Designing a helical minibinder for PTS sugar transporter subunit IIA

How does a small helical protein grip a surface that is partly greasy and partly charged? This site mixes leucine, isoleucine and proline with histidines, serines and charges of both signs, so a partner has to cover the nonpolar patches without stranding the polar groups. The target was PTS sugar transporter subunit IIA from an Acidobacteriota bacterium, and the binder had 85 residues. Every structure and binding effect here was computed, and none was measured.

The target sequence: MRLANLTHPELIFPHLAGSDRPTVLRAFADRLAEVSPVADAEDLYRRLCEREDLSSTGIGSGVAIPHCKMNGLSEVVVAIGLCEHPVDFDADDGEPVDLLFLLVSPEDAPAEHLQSLSAISKWVKANQHVEKIRQLDDAESIYELLERETD

The starting binder: SHSRRRLSAEEEEEEELDRRLMRRMDRLTDLYERVLFHGGEEEGEEEEDEEESRRLVEEMLELILERNQPLVDAYERRRRRRAAQ

Predicted complex (target, then binder):
Amino acid sequence: MRLANLTHPELIFPHLAGSDRPTVLRAFADRLAEVSPVADAEDLYRRLCEREDLSSTGIGSGVAIPHCKMNGLSEVVVAIGLCEHPVDFDADDGEPVDLLFLLVSPEDAPAEHLQSLSAISKWVKANQHVEKIRQLDDAESIYELLERETD
Amino acid sequence: SHSRRRLSAEEEEEEELDRRLMRRMDRLTDLYERVLFHGGEEEGEEEEDEEESRRLVEEMLELILERNQPLVDAYERRRRRRAAQ
Repeated sequence: MRLANLTHPELIFPHLAGSDRPTVLRAFADRLAEVSPVADAEDLYRRLCEREDLSSTGIGSGVAIPHCKMNGLSEVVVAIGLCEHPVDFDADDGEPVDLLFLLVSPEDAPAEHLQSLSAISKWVKANQHVEKIRQLDDAESIYELLERETD
Repeated sequence: SHSRRRLSAEEEEEEELDRRLMRRMDRLTDLYERVLFHGGEEEGEEEEDEEESRRLVEEMLELILERNQPLVDAYERRRRRRAAQ
């Protein structure tokens, strides 16, 4: 499963606003609702917060994978955010987060949910991708970086 | 469909299989997430052990997917059949 197939330039937000975790998640939910079939930004925000309250979705090195399940989706949606300011996500390595991969899954697609988490995790850990994506400042360039992933 | 129909015995068996597969998929997802988001939490590790712990977490994530690929495949096959009806 290729990460580029799960997202689109319209789902990439290189200047995501917010100075703390709840504010960043709200900004992300609002932006996603503007461009996708996710119909209710408030419901998305609430579900993201509910998941985050269970345990941090920070995976270290300034990366987090906020995620939730929602009704009314036919496919998994991945959105990418680069925060204007690093934000505390309670990550185990103590580093603030500036790169977010938001994953929203249909309630009835646990296999796609799991496969999408794996695709994100593998991409983040490969070939200095995180360092490269941080040097980009527009959605099209970020998407082209995802499309160049071959291995 | 004009009215609600009772399920046949065959339809009841398929619904039960779906529920069993869903529960197993939920447990697999929970396990994967616990490793992905909480791996390397063992107390007392040195910095050199911290790098080894990250590598072990990566290996565990791959192993979890490899060992459970038949479950994922079975779930996807059933989902495809339902969508094709």

The first mutant was L65T/Y75K, on the binder's second helix. Leu65 had rested on target Leu114, while Tyr75 lay against target Pro110 and hydrogen-bonded to the backbone of Asp108. Our model suggested that the pair hindered recognition of the target. No reliable pose emerged. Both edits gave up nonpolar surface, a plausible cause, but their effects could not be separated.

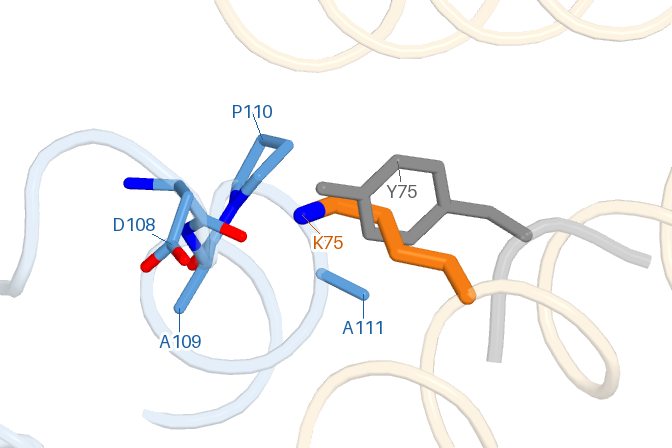
Y75K near target Asp108, Pro110 and Ala111, with the old side chain in gray, the new one in orange and target residues in blue. The close-ups each come from a single predicted structure, whose polar contacts are dashed; the description keeps to bonds found in a majority of the models.

F37H/L65Q changed the same leucine and the first helix's Phe37, which nestled among target Thr57, Ile59, Ile65 and His67. The interface was predicted to become much weaker, and the binder could not be placed with confidence. Polar side chains probably suited one or both of these greasy patches poorly.

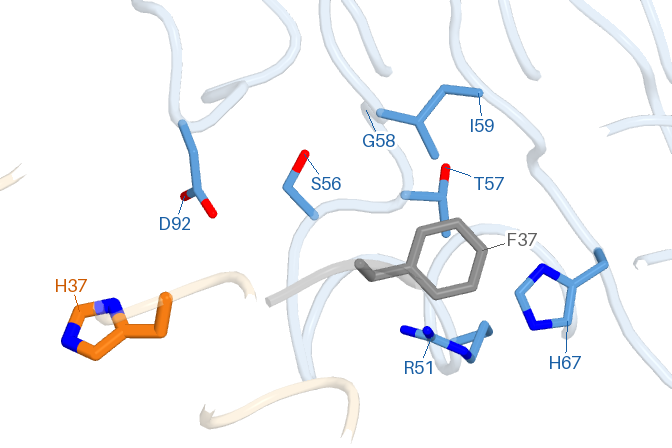
F37H beside target Thr57, Ile59 and His67.

M25L replaced a first-helix methionine that leaned on target Pro110 and Ala111. Predicted binding went up, and this became the best design so far. Leucine kept the same partners, perhaps at a lower cost in flexibility. Elsewhere, binder Tyr32 gained a hydrogen bond to target Ser121, and binder Leu28 eased off target Leu114.

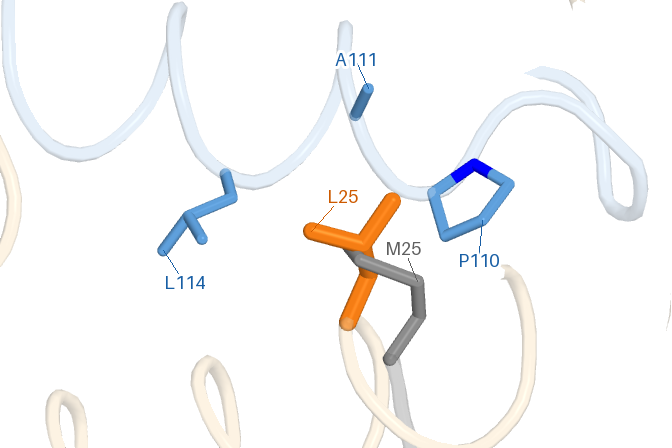
M25L with target Pro110, Ala111 and Leu114.

Y75W enlarged the ring whose hydroxyl reached the backbone of target Asp108. Against the best design so far, it was computed to be worse. Tryptophan lay along target Asp108, Ala109 and Pro110 without the hydrogen bond, which the packing apparently did not repay.

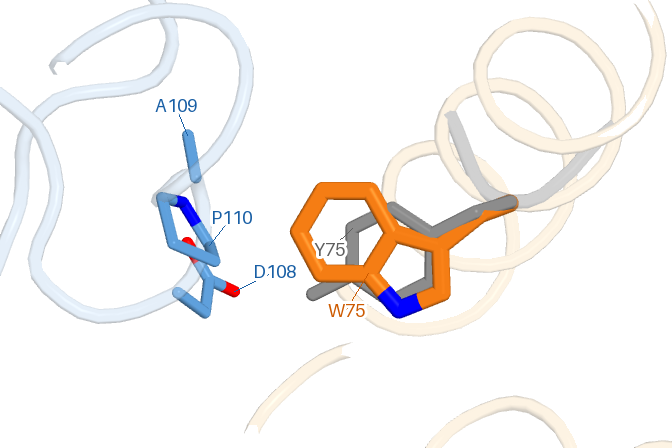
Y75W with target Asp108, Ala109 and Pro110.

Next came L28A/E50P/E58D. Leu28 only grazed target Leu114, Glu50 had no lasting partner, and Glu58, on the second helix, bonded to target Ser121 and Lys125. The model suggested enhanced recognition, and all three edits were carried forward. Asp58 kept the Lys125 salt bridge, Ala28 still only grazed, and Pro50 stayed clear. Amid other gains and losses, binder Glu33 engaged target His113 and Leu117, and binder Leu65 reached target Ser118. The helices may have settled differently, but no single edit could be credited.

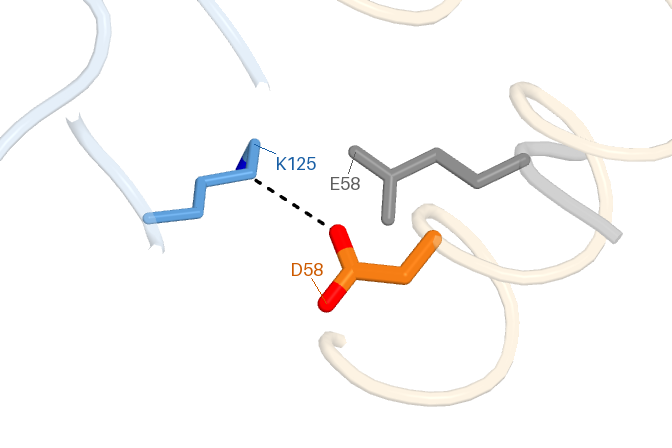
E58D beside target Lys125.

Y75W was tried on this background, where the tyrosine touched target Ala111 as well as bonding to Asp108. The modelled interface became much weaker. Tryptophan rested on target Asp108 and Ala109 without that bond, and binder Glu33, His38 and Leu65 each lost a contact, as though the larger ring had shifted the binder.

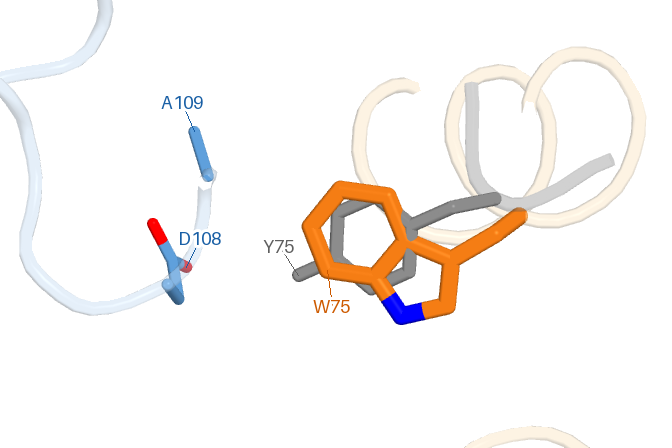
Y75W with target Asp108 and Ala109.

D26N neutralized a first-helix aspartate paired with target Lys69. Expected binding fell relative to the best design so far. Asparagine merely brushed target Lys69 and Pro110, and other contacts rearranged. The two side chains are nearly the same shape, so the charge was probably what mattered.

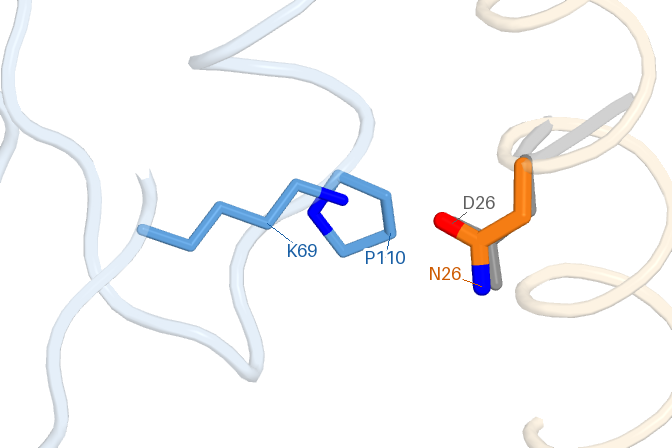
D26N near target Lys69 and Pro110.

H2I/Y75W changed a loop histidine with no steady partner and the tyrosine beside target Asp108 and Ala111. It was computed to be far worse, with no trustworthy pose. Tryptophan alone had already hurt this background, so there was no need to blame the isoleucine.

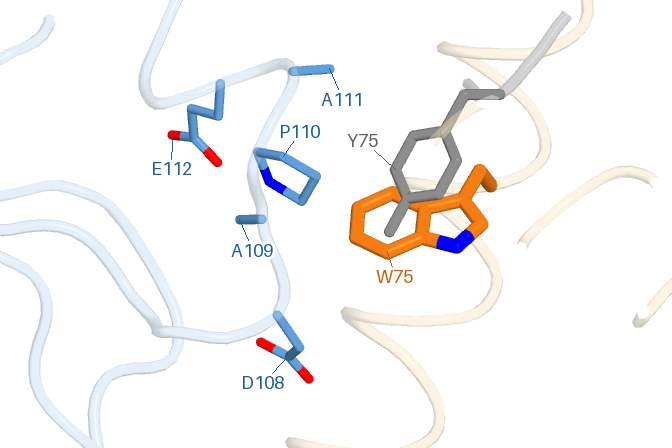
Y75W alongside target residues Asp108 to Glu112.

V72L/Y75E altered the same tyrosine and Val72, one turn away, which touched target Gln115. Our model suggested that this greatly hindered recognition. Leu72 met target Ala111 instead, Glu75 found no steady partner, and binder Asp58 lost target Lys125. A carboxylate near the target's acidic Asp108 and Glu112 may have been unwelcome, though it was not tested alone.

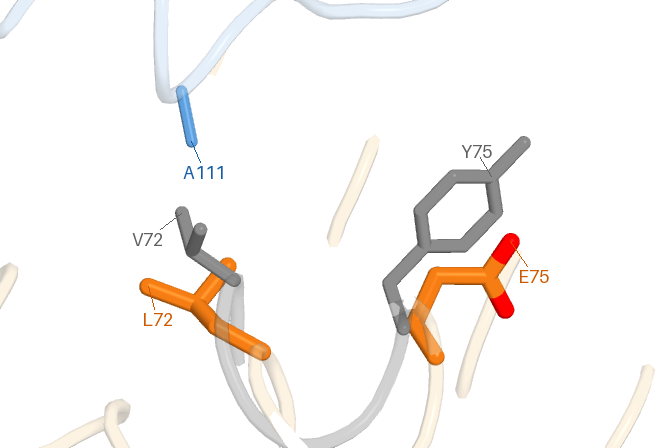
V72L/Y75E near target Ala111.

E52D/Y75W/R81E again replaced the tyrosine at target Asp108, along with two second-helix residues that had no regular target contact. The interface was predicted to weaken sharply, and the pose was uncertain. This resembled tryptophan alone and revealed little about the other edits.

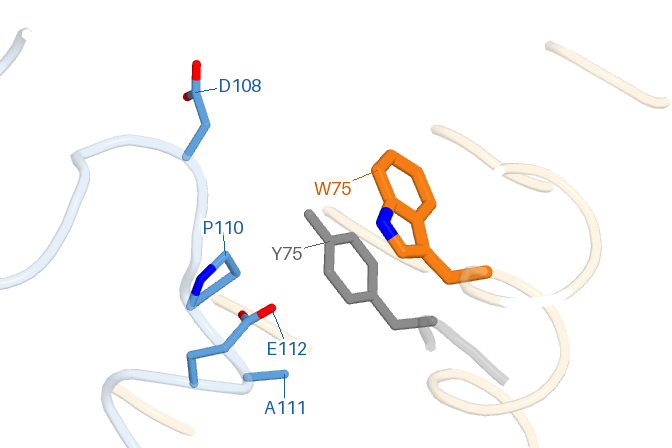
Y75W near target Asp108, Pro110, Ala111 and Glu112.

H38N/V72H changed a first-helix histidine hydrogen-bonded to target Ser55, and the valine against target Gln115. Predicted binding dropped steeply, leaving no dependable pose. Asparagine may have been too short, or histidine too bulky and polar for the valine's place.

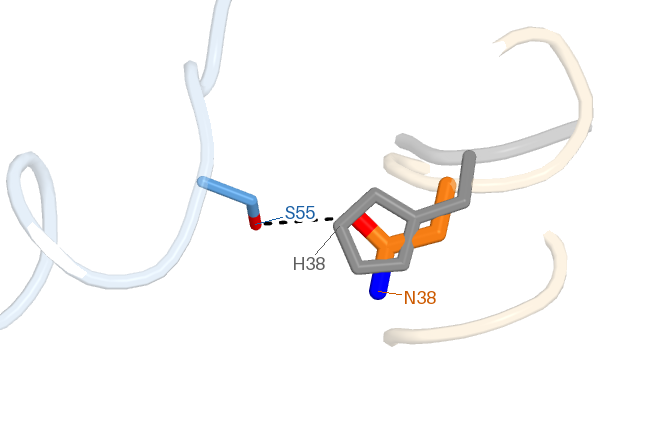
H38N beside target Ser55.

R4F/Y75W/E76A changed a loop arginine away from the interface, the tyrosine at target Asp108, and a glutamate that skimmed target Gln115. It came out far worse in the calculation, without a convincing pose. Neither companion edit offset the apparent cost of tryptophan.

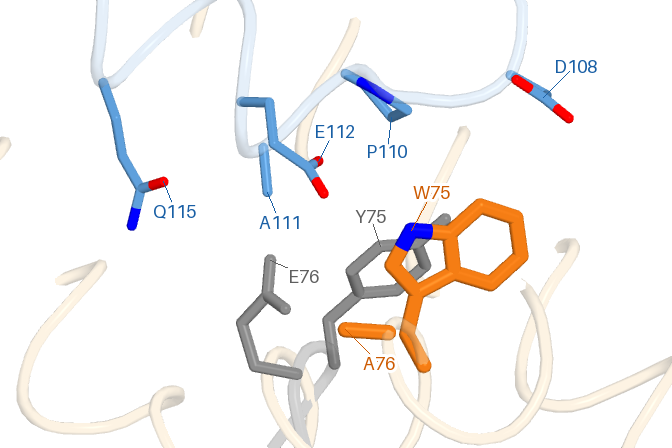
Y75W/E76A with target Asp108, Pro110, Glu112 and Gln115.

M22N/E62D/R79E touched both helices. Met22 lay on target Asp108 and Pro110, while Glu62 and Arg79 formed salt bridges with target Lys122 and Glu112, respectively. The model suggested severely hindered recognition and gave no firm pose. Setting a glutamate opposite Glu112 was a natural suspect, although the lost methionine or shortened acid could have contributed.

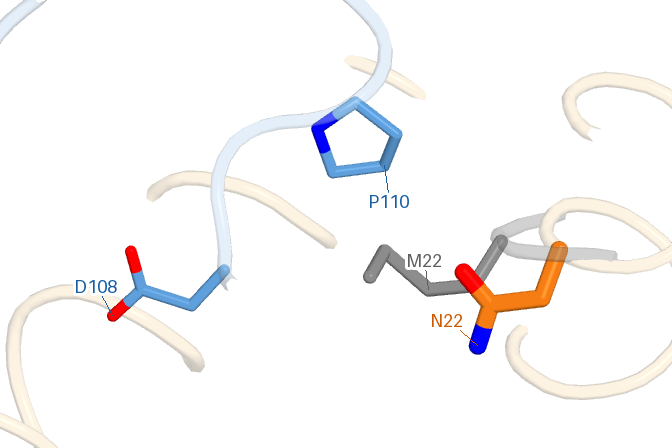
M22N near target Asp108 and Pro110.

E41R/Y75W combined the tyrosine replacement at target Asp108 and Ala111 with a charge reversal in a binder loop, where Glu41 hovered near target Asp92. The interface was predicted to become stronger, making this the best design so far. Arg41 formed a salt bridge with Asp92, and Trp75 now sat on target Pro110 and Ala111, hydrogen-bonding to Glu112. Tryptophan alone had hurt this same background, so the arginine evidently made the difference, probably by turning repulsion into attraction. Whether it would have done as well with tyrosine was not tested.

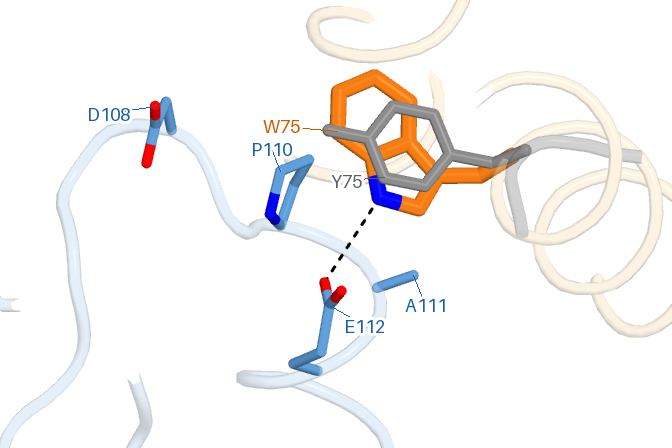
Y75W with target Asp108, Pro110, Ala111 and Glu112.

D18N/G44A/E45D changed one first-helix residue and two loop residues, none in steady contact with the target. Computed binding was far below the best design so far. The new residues made no steady contacts either, yet binder Leu65 slid from target Leu114 and Ser118 to Gln115, and binder Glu33 left target Leu117. Why the pose shifted was unclear.

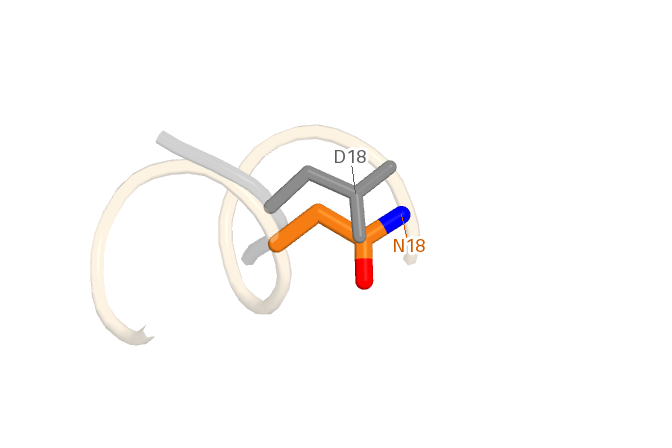
D18N, with no target residue close enough to draw.

S8T/M22T/E47A changed two loop residues off the interface and the methionine on target Asp108 and Pro110. It was predicted to be roughly equivalent and was not kept. Thr22 still touched Pro110, suggesting that a smaller side chain could serve there.

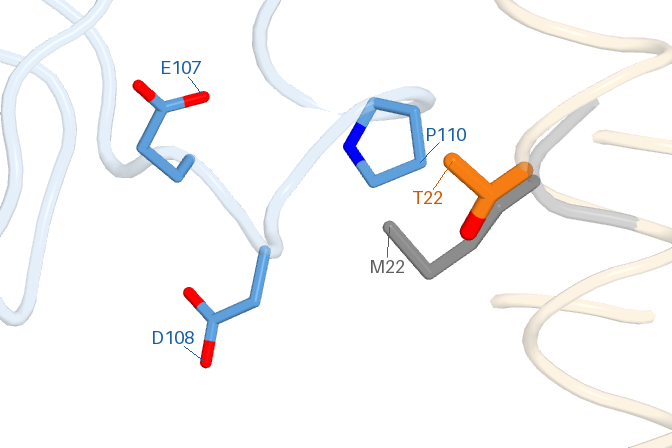
M22T near target Glu107, Asp108 and Pro110.

R5E/S53A altered a loop arginine and a second-helix serine, both without lasting target contacts. Our model suggested that recognition suffered greatly. Neither replacement engaged the target, but binder Leu65, Val72 and Trp75 each lost a contact while others appeared. Added negative charge or altered helix packing might have mattered; the contacts did not settle it.

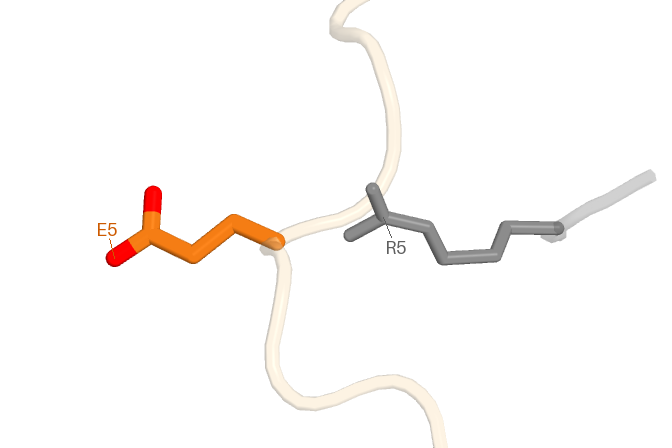
R5E, with no target residue in drawing range.

E43V replaced a loop glutamate that had no steady partner. The modelled interface became neither appreciably stronger nor weaker, and the edit was not kept. Valine also stayed off the target, consistent with little role in recognition.

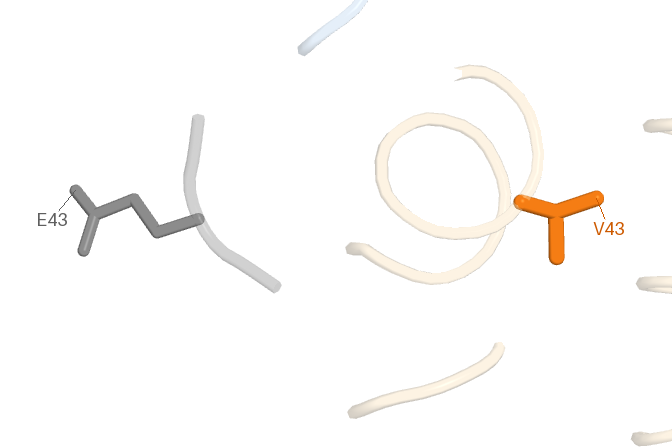
E43V, with no target residue nearby to show.

The best design overall carried M25L/L28A/E41R/E50P/E58D/Y75W. It was predicted to bind far better than the start, with a confidently modelled interface.

Its sequence: SHSRRRLSAEEEEEEELDRRLMRRLDRATDLYERVLFHGGREEGEEEEDPEESRRLVDEMLELILERNQPLVDAWERRRRRRAAQ

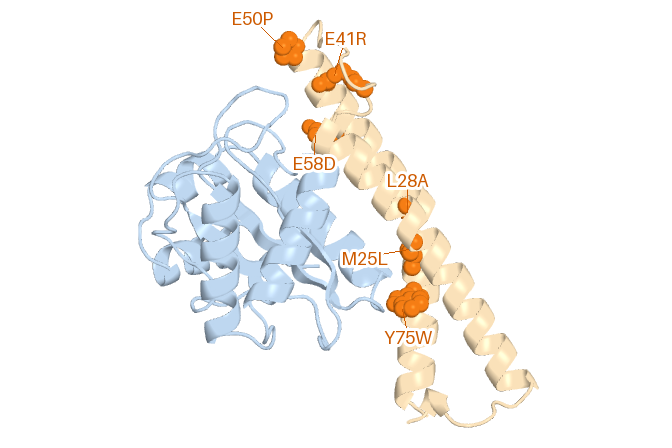
The final complex, with the target in pale blue, the binder in pale orange and the changed side chains as orange spheres.

So what did this target want? The predictions favored nonpolar cover from binder Leu25 on target Pro110 and Ala111, binder Tyr32 and Leu65 around target Leu114, and binder Leu36 and Phe37 around target Ile59. Around these, they favored matched charges: binder Asp26, Glu33, Asp58 and Glu62 facing target Lys69, Arg51, Lys125 and Lys122, and binder Arg41 and Arg79 facing target Asp92 and Glu112. Among these pairs, the evidence was most direct for Asp26 and Arg41. Binder position 75 suited an aromatic ring that could hydrogen-bond, with tryptophan favored only alongside Arg41.

The predictions argued against neutralizing binder Asp26 and, less directly because the edits came in groups, against polar replacements at binder positions 37, 65 and 72, or acids at 75 and 79. Even edits away from the interface could carry a large predicted cost.